The target was a bacterial YCII-related domain-containing protein. Its binding site was a mostly helical surface, bordered by loop residues and an arginine on a strand.

Target sequence: MPELEQFLYVLRPARVEMITEGPTDREQEVVGRHFQHLKHLAADGIVLMAGRTSDSGADTMGHVVFEAESATAARRLMESDPAIIDGVMTATFYPYRVAVTGGAFAGKEHG

The binder was a nanobody of 123 residues, starting as: QVQLQESGGGLVQAGGSLRLSCTTSGLTKFLFSLSWFRQAPGEEREFVGAIILGVDDTDYADSVKGRFTISRDNAKNTFYLQMNSLKTEDTAVYYCAASKWFWGYTEKDYDYWGQGTQVTVSS

Structure prediction before any mutation:
């Protein structure tokens, strides 16, 4: 069986005013497609979790923890994110390793 | 702050139809999702359906799928729940809810709530 590696990308708004003053119609549409994309990848078992900070300040960030067969494949997957393709968010890519998981975390994703 | 106001509840015969409205006001540009929940006496609030703004993607509880439809009119800052083929088990107080950052199936996923409107379905 091929062993998958874990990766993280951290998303930030390309235009901070999307968060502090509100999205444009285009930004709202792109963020919606970004969410749908992550939901589909999570259903396929590729995305292990995704979330964002609940603040509305300039330091707002999102994150995607996912699996891929290599760093090259992982970067291609990150670059396919609608938020990145359409320039609504920027991303920083990291090799990653989940160190701890909580029991309550998993229940909602399988319901 | 976001304020939500439901209207359109009432008494209707089984098999009938009713349309609920939820008017939003305040800082509505930041909203990510809107939803409808309902609560029968002695029960917890249960998810009915939701819409993700921007793409207008909707999802519904299995018990109402095919019978209920969520729509919106941005010019009026109003969201609707069209309820068709109503059953007596649809009797509940219906709540509109909104979230700035999340979408989900439970009440903890939503930040703002209306006061509720009663729907009573008689046989």
């Amino acid at each position: 069986m091929p062993e998958l590696e874990q990766f993280l990308y951290v998303l930030r708004p390309a235009r901070v005013e999307m968060i502090t003053e509100g999205p444009t119609d285009r930004e709202q549409e792109v963020v919606g497609r970004h969410f749908q994309h992550l939901k589909h990848l999570a259903a396929d078992g590729i995305v292990l979790m995704a979330g964002r900070t609940s603040d509305s300040g300039a330091d707002t960030m999102g994150h995607v923890v996912f699996e891929a067969e290599s760093a090259t494949a992982a970067r291609r997957l990150m670059e396919s994110d609608p938020a990145i393709i359409d320039g609504v968010m920027t991303a920083t890519f990291y090799p990653y390793r989940v160190a701890v998981t909580g029991g309550a975390f998993a229940g909602k994703e399988h319901g | 702050q976001v304020q939500l106001q439901e209207s359109g509840g009432g008494l209707v015969q089984a098999g009938g139809s009713l349309r609920l409205s939820c008017t939003t006001s305040g800082l509505t540009k930041f909203l990510f999702s809107l939803s409808w929940f309902r609560q029968a006496p002695g029960e917890e609030r249960e998810f009915v359906g939701a819409i993700i703004l921007g793409v207008d993607d909707t999802d519904y509880a299995d018990s109402v799928k095919g019978r209920f439809t969520i729509s919106r009119d941005n010019a009026k800052n109003t969201f609707y729940l069209q309820m068709n083929s109503l059953k007596t088990e649809d009797t509940a107080v219906y709540y509109c809810a909104a979230s700035k950052w999340f979408w989900g199936y439970t009440e903890k996923d939503y930040d703002y709530w209306g006061q509720g409107t009663q729907v009573t379905v008689s046989s």

Numbering is sequential along each chain and follows no antibody scheme. All structures and outcomes here were predicted by a model, and none came from an experiment.

Initially, the binder's CDR1 lay against target Thr20, Glu21 and Gly22, its CDR2 against the helix around target Gln36, and its CDR3 reached target Ile19 and Arg52. All three loops touched target Phe35. Each mutant was made from and compared with the template, the best design so far.

## Mutant 1

Lys100Arg, Trp103Tyr and Tyr105Ser probably made no real difference to predicted affinity. Binder Tyr103 rested on target Phe35 as the tryptophan had, suggesting that a smaller ring sufficed. The other two positions had lacked steady contacts. Now binder Arg100 grazed target Ile19 and Ser56, and binder Ser105 met target His110, without evident benefit. The starting design remained the template.

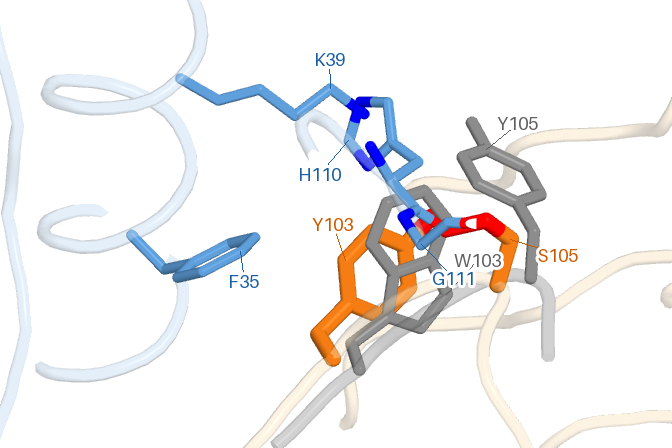
Trp103Tyr and Tyr105Ser, with old side chains gray, new ones orange, and target Phe35, Lys39, His110 and Gly111 blue. Dashes in these pictures mark polar contacts in a single prediction; the text counts only contacts that most of the models share.

## Mutant 2

Lys100Arg, Trp101Asp and Trp103Tyr were predicted to render the binder more potent. Binder Trp101 had lain against target Ile19 and Arg52, whereas the aspartate formed a salt bridge with that arginine. Binder Tyr103 kept the contact with target Phe35 and added a hydrogen bond to target Lys39, while binder Arg100 only brushed target Arg52.

Since mutant 1 shared two of these swaps, the new charge pair was the likeliest cause, though it was not tested alone. All three swaps were carried forward.

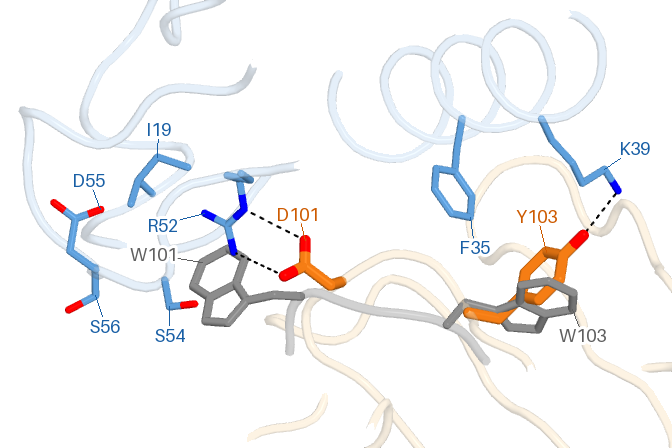
Trp101Asp and Trp103Tyr near target Ile19, Phe35, Lys39 and Arg52.

## Mutant 3

The mutant with Lys29Arg, Phe102Val and Tyr105Ser was expected to bind more weakly than the template. Binder Phe102 had touched target Val31, His34 and Phe35, and valine retained only the last. Binder Arg29 preserved the hydrogen bond to the backbone of target Glu21, and binder position 105 had no steady partner before or after. No single swap could be blamed, and none was kept.

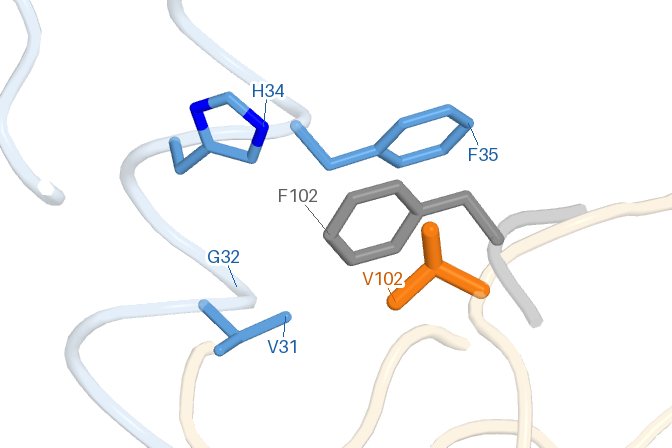
Phe102Val beside target Val31, Gly32, His34 and Phe35.

## Mutant 4

The computed binding call for Phe102Val alone was a gain. Valine again gave up target Val31 and His34 and kept target Phe35. Elsewhere, binder Leu53 settled against target Gln28, and binder Asp59 formed a salt bridge with target Lys39. The smaller side chain may have let neighboring loops seat better.

Valine entered the template. By implication, mutant 3 had suffered from one or both of its other swaps in that setting.

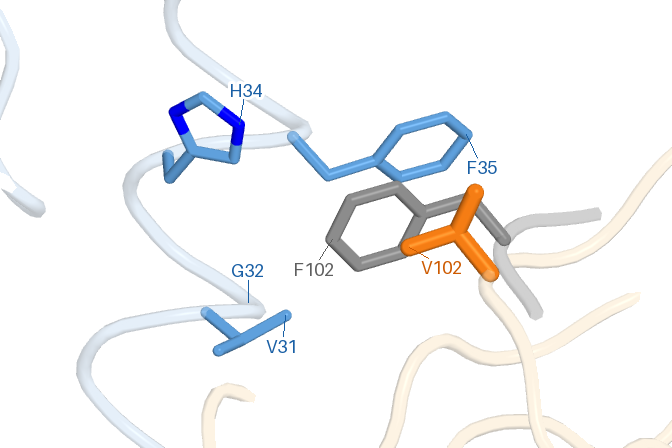
The single swap Phe102Val with target Val31, Gly32, His34 and Phe35.

## Mutant 5

Leu31Asp, Val55Pro and Tyr105Phe read as a large loss in predicted affinity and were discarded. In the template, binder Leu31 made a backbone hydrogen bond to target Gln28, binder Val55 nestled among target Glu29, Gly32, Arg33 and Gln36, and binder Tyr105 hydrogen-bonded to target Lys39. The mutant could not be placed reliably, so the new charge, the rigid proline and the missing hydroxyl all remained suspects.

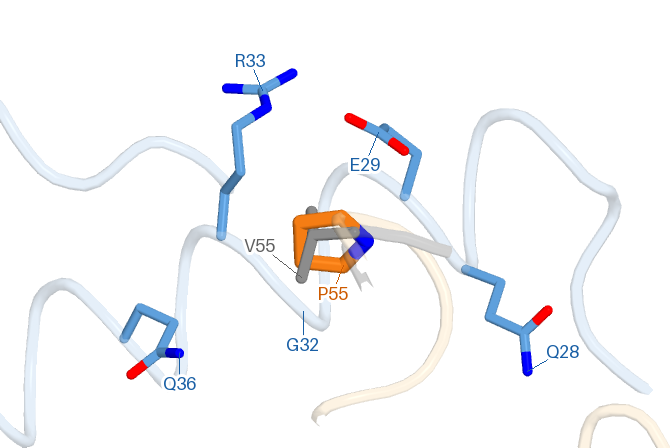
Val55Pro with target Gln28, Glu29, Gly32, Arg33 and Gln36.

## Mutant 6

Phe32Met, Leu53Ser and Tyr105Phe rendered the binder far less potent in the model. Binder Met32 kept target Gln28 and Val31 but lost the ring's contact with target Pro23. Binder Ser53 only skimmed target Gln28, where leucine had packed. Binder Phe105, lacking a hydroxyl, exchanged the bond to target Lys39 for contact with target His110. Thinner packing plausibly contributed, and the template stood.

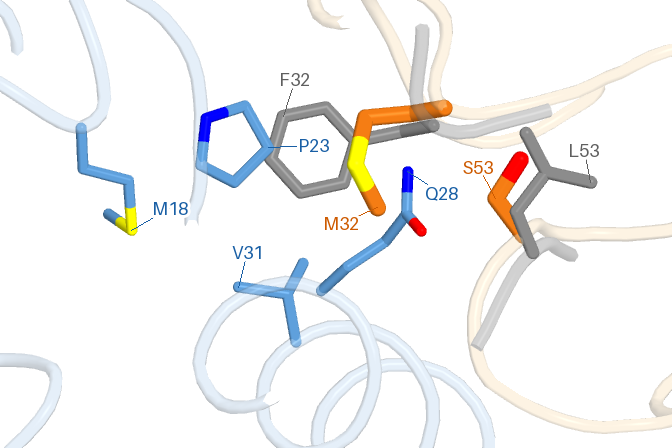
Phe32Met and Leu53Ser with target Met18, Pro23, Gln28 and Val31.

## Mutant 7

The Leu31Ile mutant was expected to bind far more weakly and was dropped. Its backbone hydrogen bond to target Gln28 survived, but binder Phe30, Leu53 and Val55 lost target Thr20, Gln28 and Glu29, respectively. New contacts with target Gly32 and Phe35 apparently did not compensate. Isoleucine branches closer to the backbone than leucine, which may have disturbed how the loops sat.

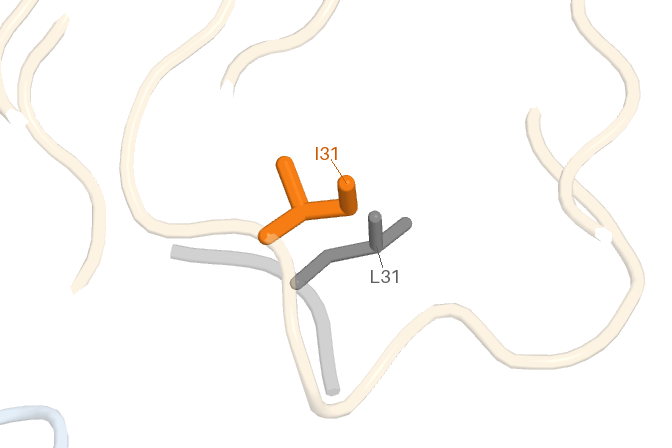
Leu31Ile, with no target residue near enough to be drawn.

## Mutant 8

For Thr28Val, Lys29Arg and Ile52Met, the binding prediction was a gain. Their own contacts did not explain it: binder position 28 still had no steady partner, position 29 still bonded to the backbone of target Glu21, and position 52 still lay on target Phe35.

Nearby, binder Asp56 gained a backbone hydrogen bond to target Gln36, and binder Asp57 replaced binder Asp59 in the salt bridge with target Lys39. The benefit may therefore have been indirect. All three swaps joined the template.

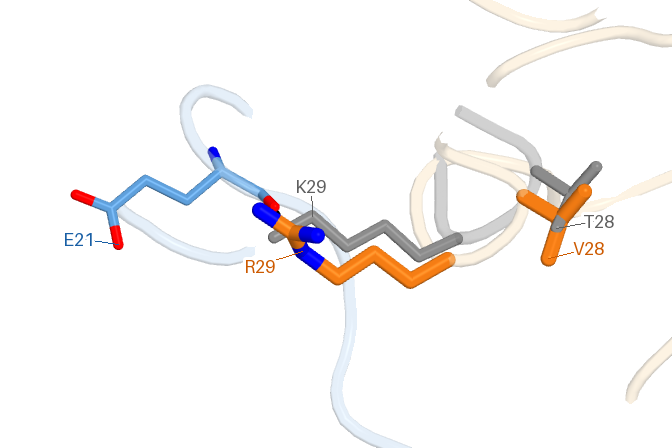
Lys29Arg and Thr28Val with target Glu21.

## Mutant 9

Met52Phe, Gly54Tyr and Asp101Glu came out as a large loss in modelled affinity and were not kept. Binder Met52 had contacted target Phe35, binder Gly54 had grazed target Gln28 and Glu29, and binder Asp101 had paired with target Arg52. Each swap added bulk, so crowding was possible, but there was no trustworthy complex to confirm it.

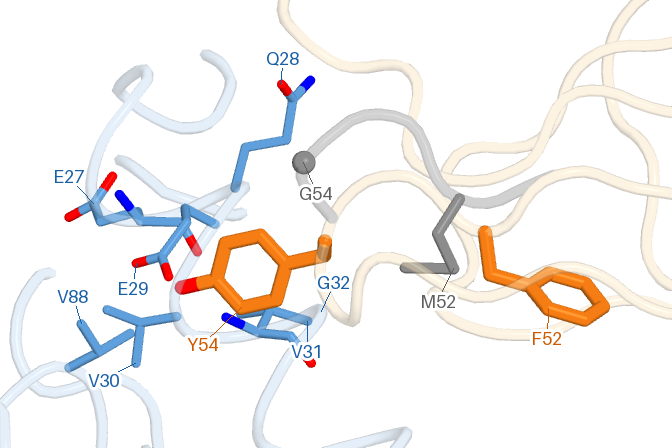
Gly54Tyr and Met52Phe laid onto the earlier design's pose, with target Glu27 through Gly32 and Val88.

## Mutant 10

Tyr105Ser was predicted to leave the binder about equally potent. The tyrosine had leaned on target His110, while serine hardly reached target Gly111. The ring thus seemed to contribute little in this template, which stayed unchanged.

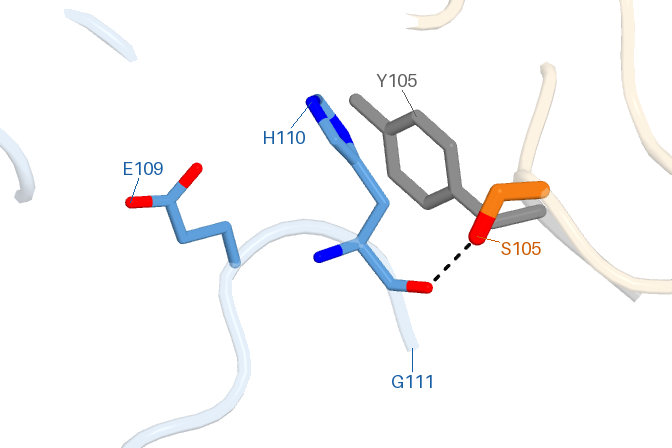
Tyr105Ser with target Glu109, His110 and Gly111.

## Mutant 11

With Phe30His, Leu53Phe and Tyr103His, weaker binding was expected. Binder Phe30 had covered target Thr20, Glu21 and Gly22, but the more polar histidine made only glancing contacts. Binder His103 stayed on target Phe35 without bonding to target Lys39, and binder Phe53 engaged target Gln28 as faintly as leucine had. Either histidine could have been costly, and the template was retained.

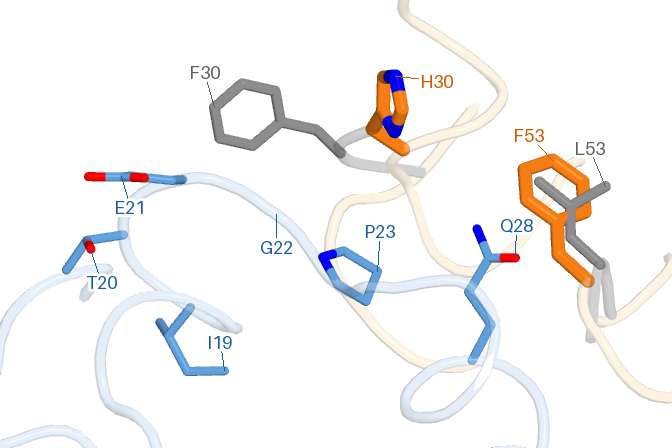
Phe30His and Leu53Phe with target Ile19 through Pro23 and Gln28.

## Mutant 12

The computed call for Leu31Ile, now on the newer template, was a loss. The backbone bond to target Gln28 again persisted, while the one between binder Asp56 and target Gln36 disappeared. As in mutant 7, the harm appeared indirect, and leucine stayed.

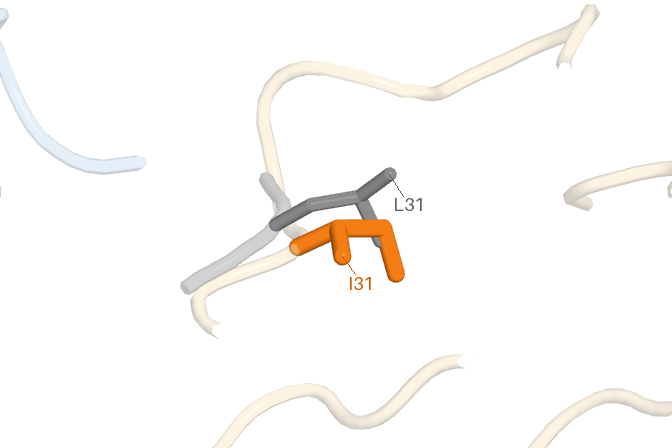
Leu31Ile in the newer template, with no target residue within drawing distance.

## Mutant 13

Phe32Trp, Asp57His and Tyr105Phe amounted to a steep fall in predicted affinity and were rejected. Binder Phe32 had fitted among target Met18, Pro23, Gln28 and Val31, binder Asp57 had bonded to target Gln36 and Lys39, and binder Tyr105 had touched target His110. No dependable pose emerged. Tryptophan may have been too large, and histidine lacked the negative charge for the salt bridge.

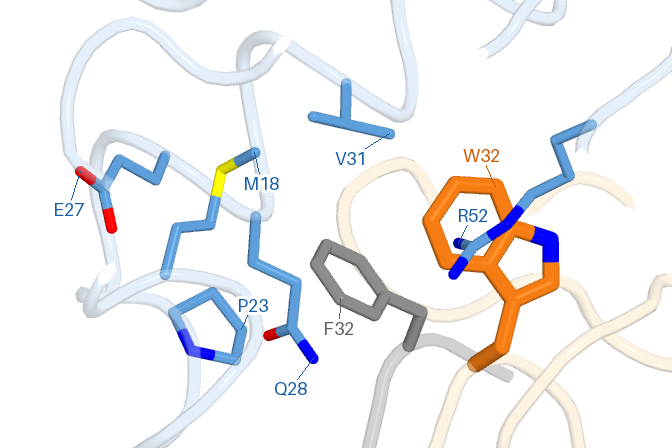
Phe32Trp with target Met18, Pro23, Glu27, Gln28, Val31 and Arg52.

## Mutant 14

Leu53Val, Val55Ile and Tyr103Asp were predicted to make the binder much less potent. Binder position 53 remained marginal, and binder Ile55 kept target Glu29 and Gly32 but lost target Arg33 and Gln36. Binder Asp103 still touched target Phe35 and formed a salt bridge with target Lys39. However, CDR1 lost contacts with target Pro23 and Gln28, suggesting that a new charge pair could not offset a poorer fit. The template stood.

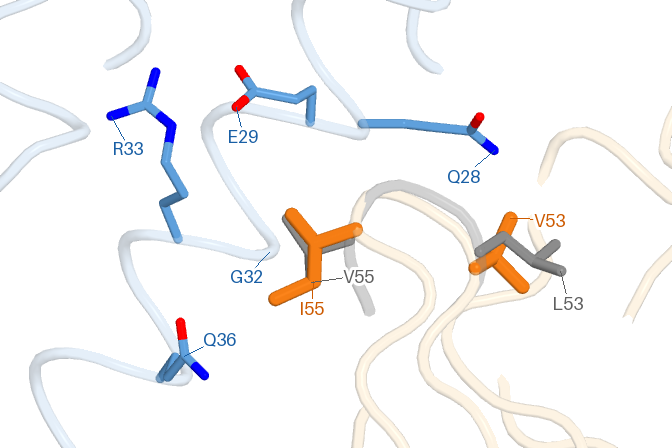
Val55Ile and Leu53Val with target Gln28, Glu29, Gly32, Arg33 and Gln36.

## Mutant 15

The mutant carrying Arg29Phe, Phe30Leu and Tyr105Gln was expected to bind far more weakly. Binder Phe29 lay on target Glu21 and Gly22 but could not donate arginine's hydrogen bond. Binder Leu30 and Gln105 held none of their predecessors' contacts. The pose shifted and CDR1 lost contacts with target Pro23 and Gln28, as though an anchor had been lifted. The swaps were discarded.

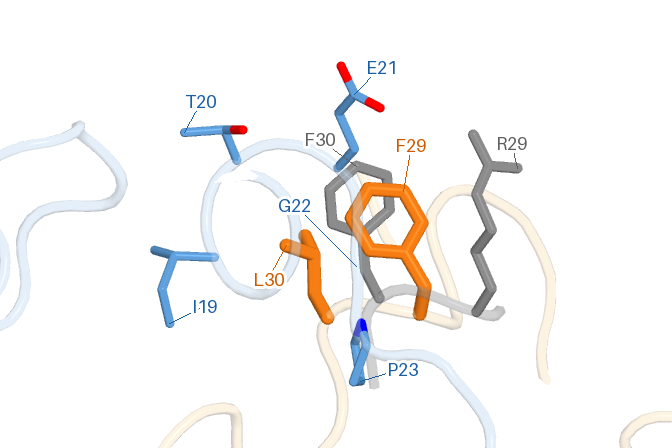
Arg29Phe and Phe30Leu with target Ile19 through Pro23.

## Mutant 16

The modelled binding call for Arg29Lys, Phe30Pro and Val102Ile was a large loss, so the template was kept. Binder Lys29 scarcely reached target Glu21, binder Pro30 met target Pro23 instead of the three residues before it, and binder Ile102 remained on target Phe35. Because lysine had bonded to target Glu21 in earlier templates, suspicion fell on the proline, though it was not isolated.

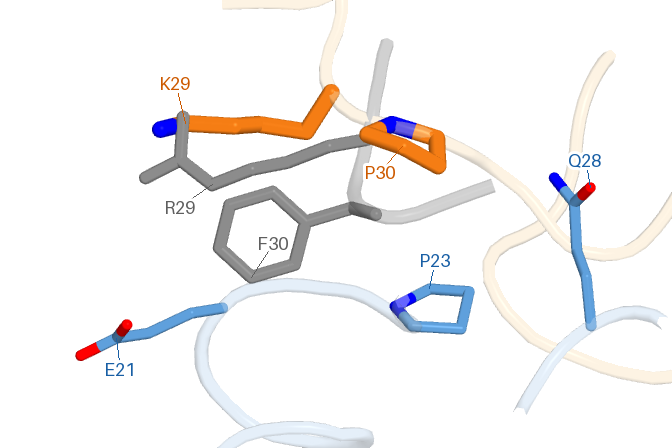
Phe30Pro and Arg29Lys, the old binder laid onto the new pose, with target Glu21, Pro23 and Gln28.

## Mutant 17

Met52Phe, Val55His and Val102Trp read as a severe loss in predicted affinity and were dropped. Binder Met52 and Val102 had both touched target Phe35, and binder Val55 had sat over target Gly32. Larger rings may not have fitted so close to the helix, but the mutant's placement was too uncertain to tell.

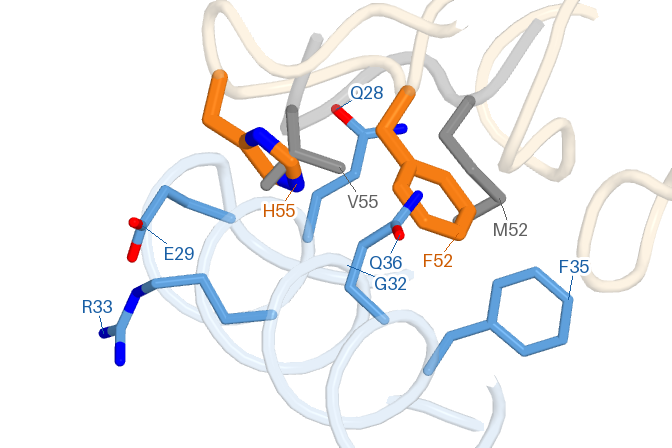
Val55His and Met52Phe near target Glu29, Gly32, Arg33, Phe35 and Gln36.

## What the predictions favored

The best design was mutant 8, predicted to bind far better than the start. It carried Thr28Val, Lys29Arg, Ile52Met, Lys100Arg, Trp101Asp, Phe102Val and Trp103Tyr.

Final sequence: QVQLQESGGGLVQAGGSLRLSCTTSGLVRFLFSLSWFRQAPGEEREFVGAIMLGVDDTDYADSVKGRFTISRDNAKNTFYLQMNSLKTEDTAVYYCAASRDVYGYTEKDYDYWGQGTQVTVSS

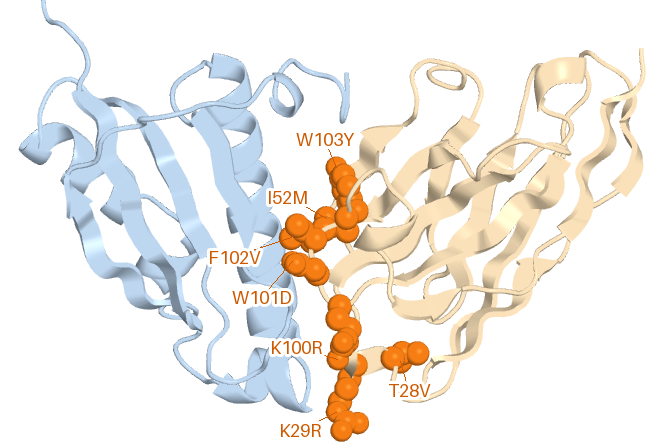
The final complex, with the target pale blue, the binder pale orange, and side chains differing from the start as orange spheres.

The predictions favored a moderately sized hydrophobic cluster around target Phe35, supplied by binder Met52, Val102 and Tyr103. Of these, only the preference for valine over phenylalanine at 102 was shown by a single swap. Around the cluster they favored polar partners: binder Asp101 for target Arg52, binder Asp57 for target Gln36 and Lys39, and the hydroxyl of binder Tyr103 for the same lysine. The compact binder Val55 suited the helix at target Gly32.

In the binder's CDR1, they favored a hydrogen-bond donor at 29 for the backbone of target Glu21, leucine at 31, and phenylalanines at 30 and 32 against the target's loop and adjoining helices. Binder position 105 tolerated serine in the final template.

The clearest swap to avoid was Leu31Ile, which lost twice on its own. On the less direct evidence of combined swaps, the predictions also disfavored replacing binder Phe30, Phe32 or Val55, or adding bulky rings at binder positions 52, 54 and 102.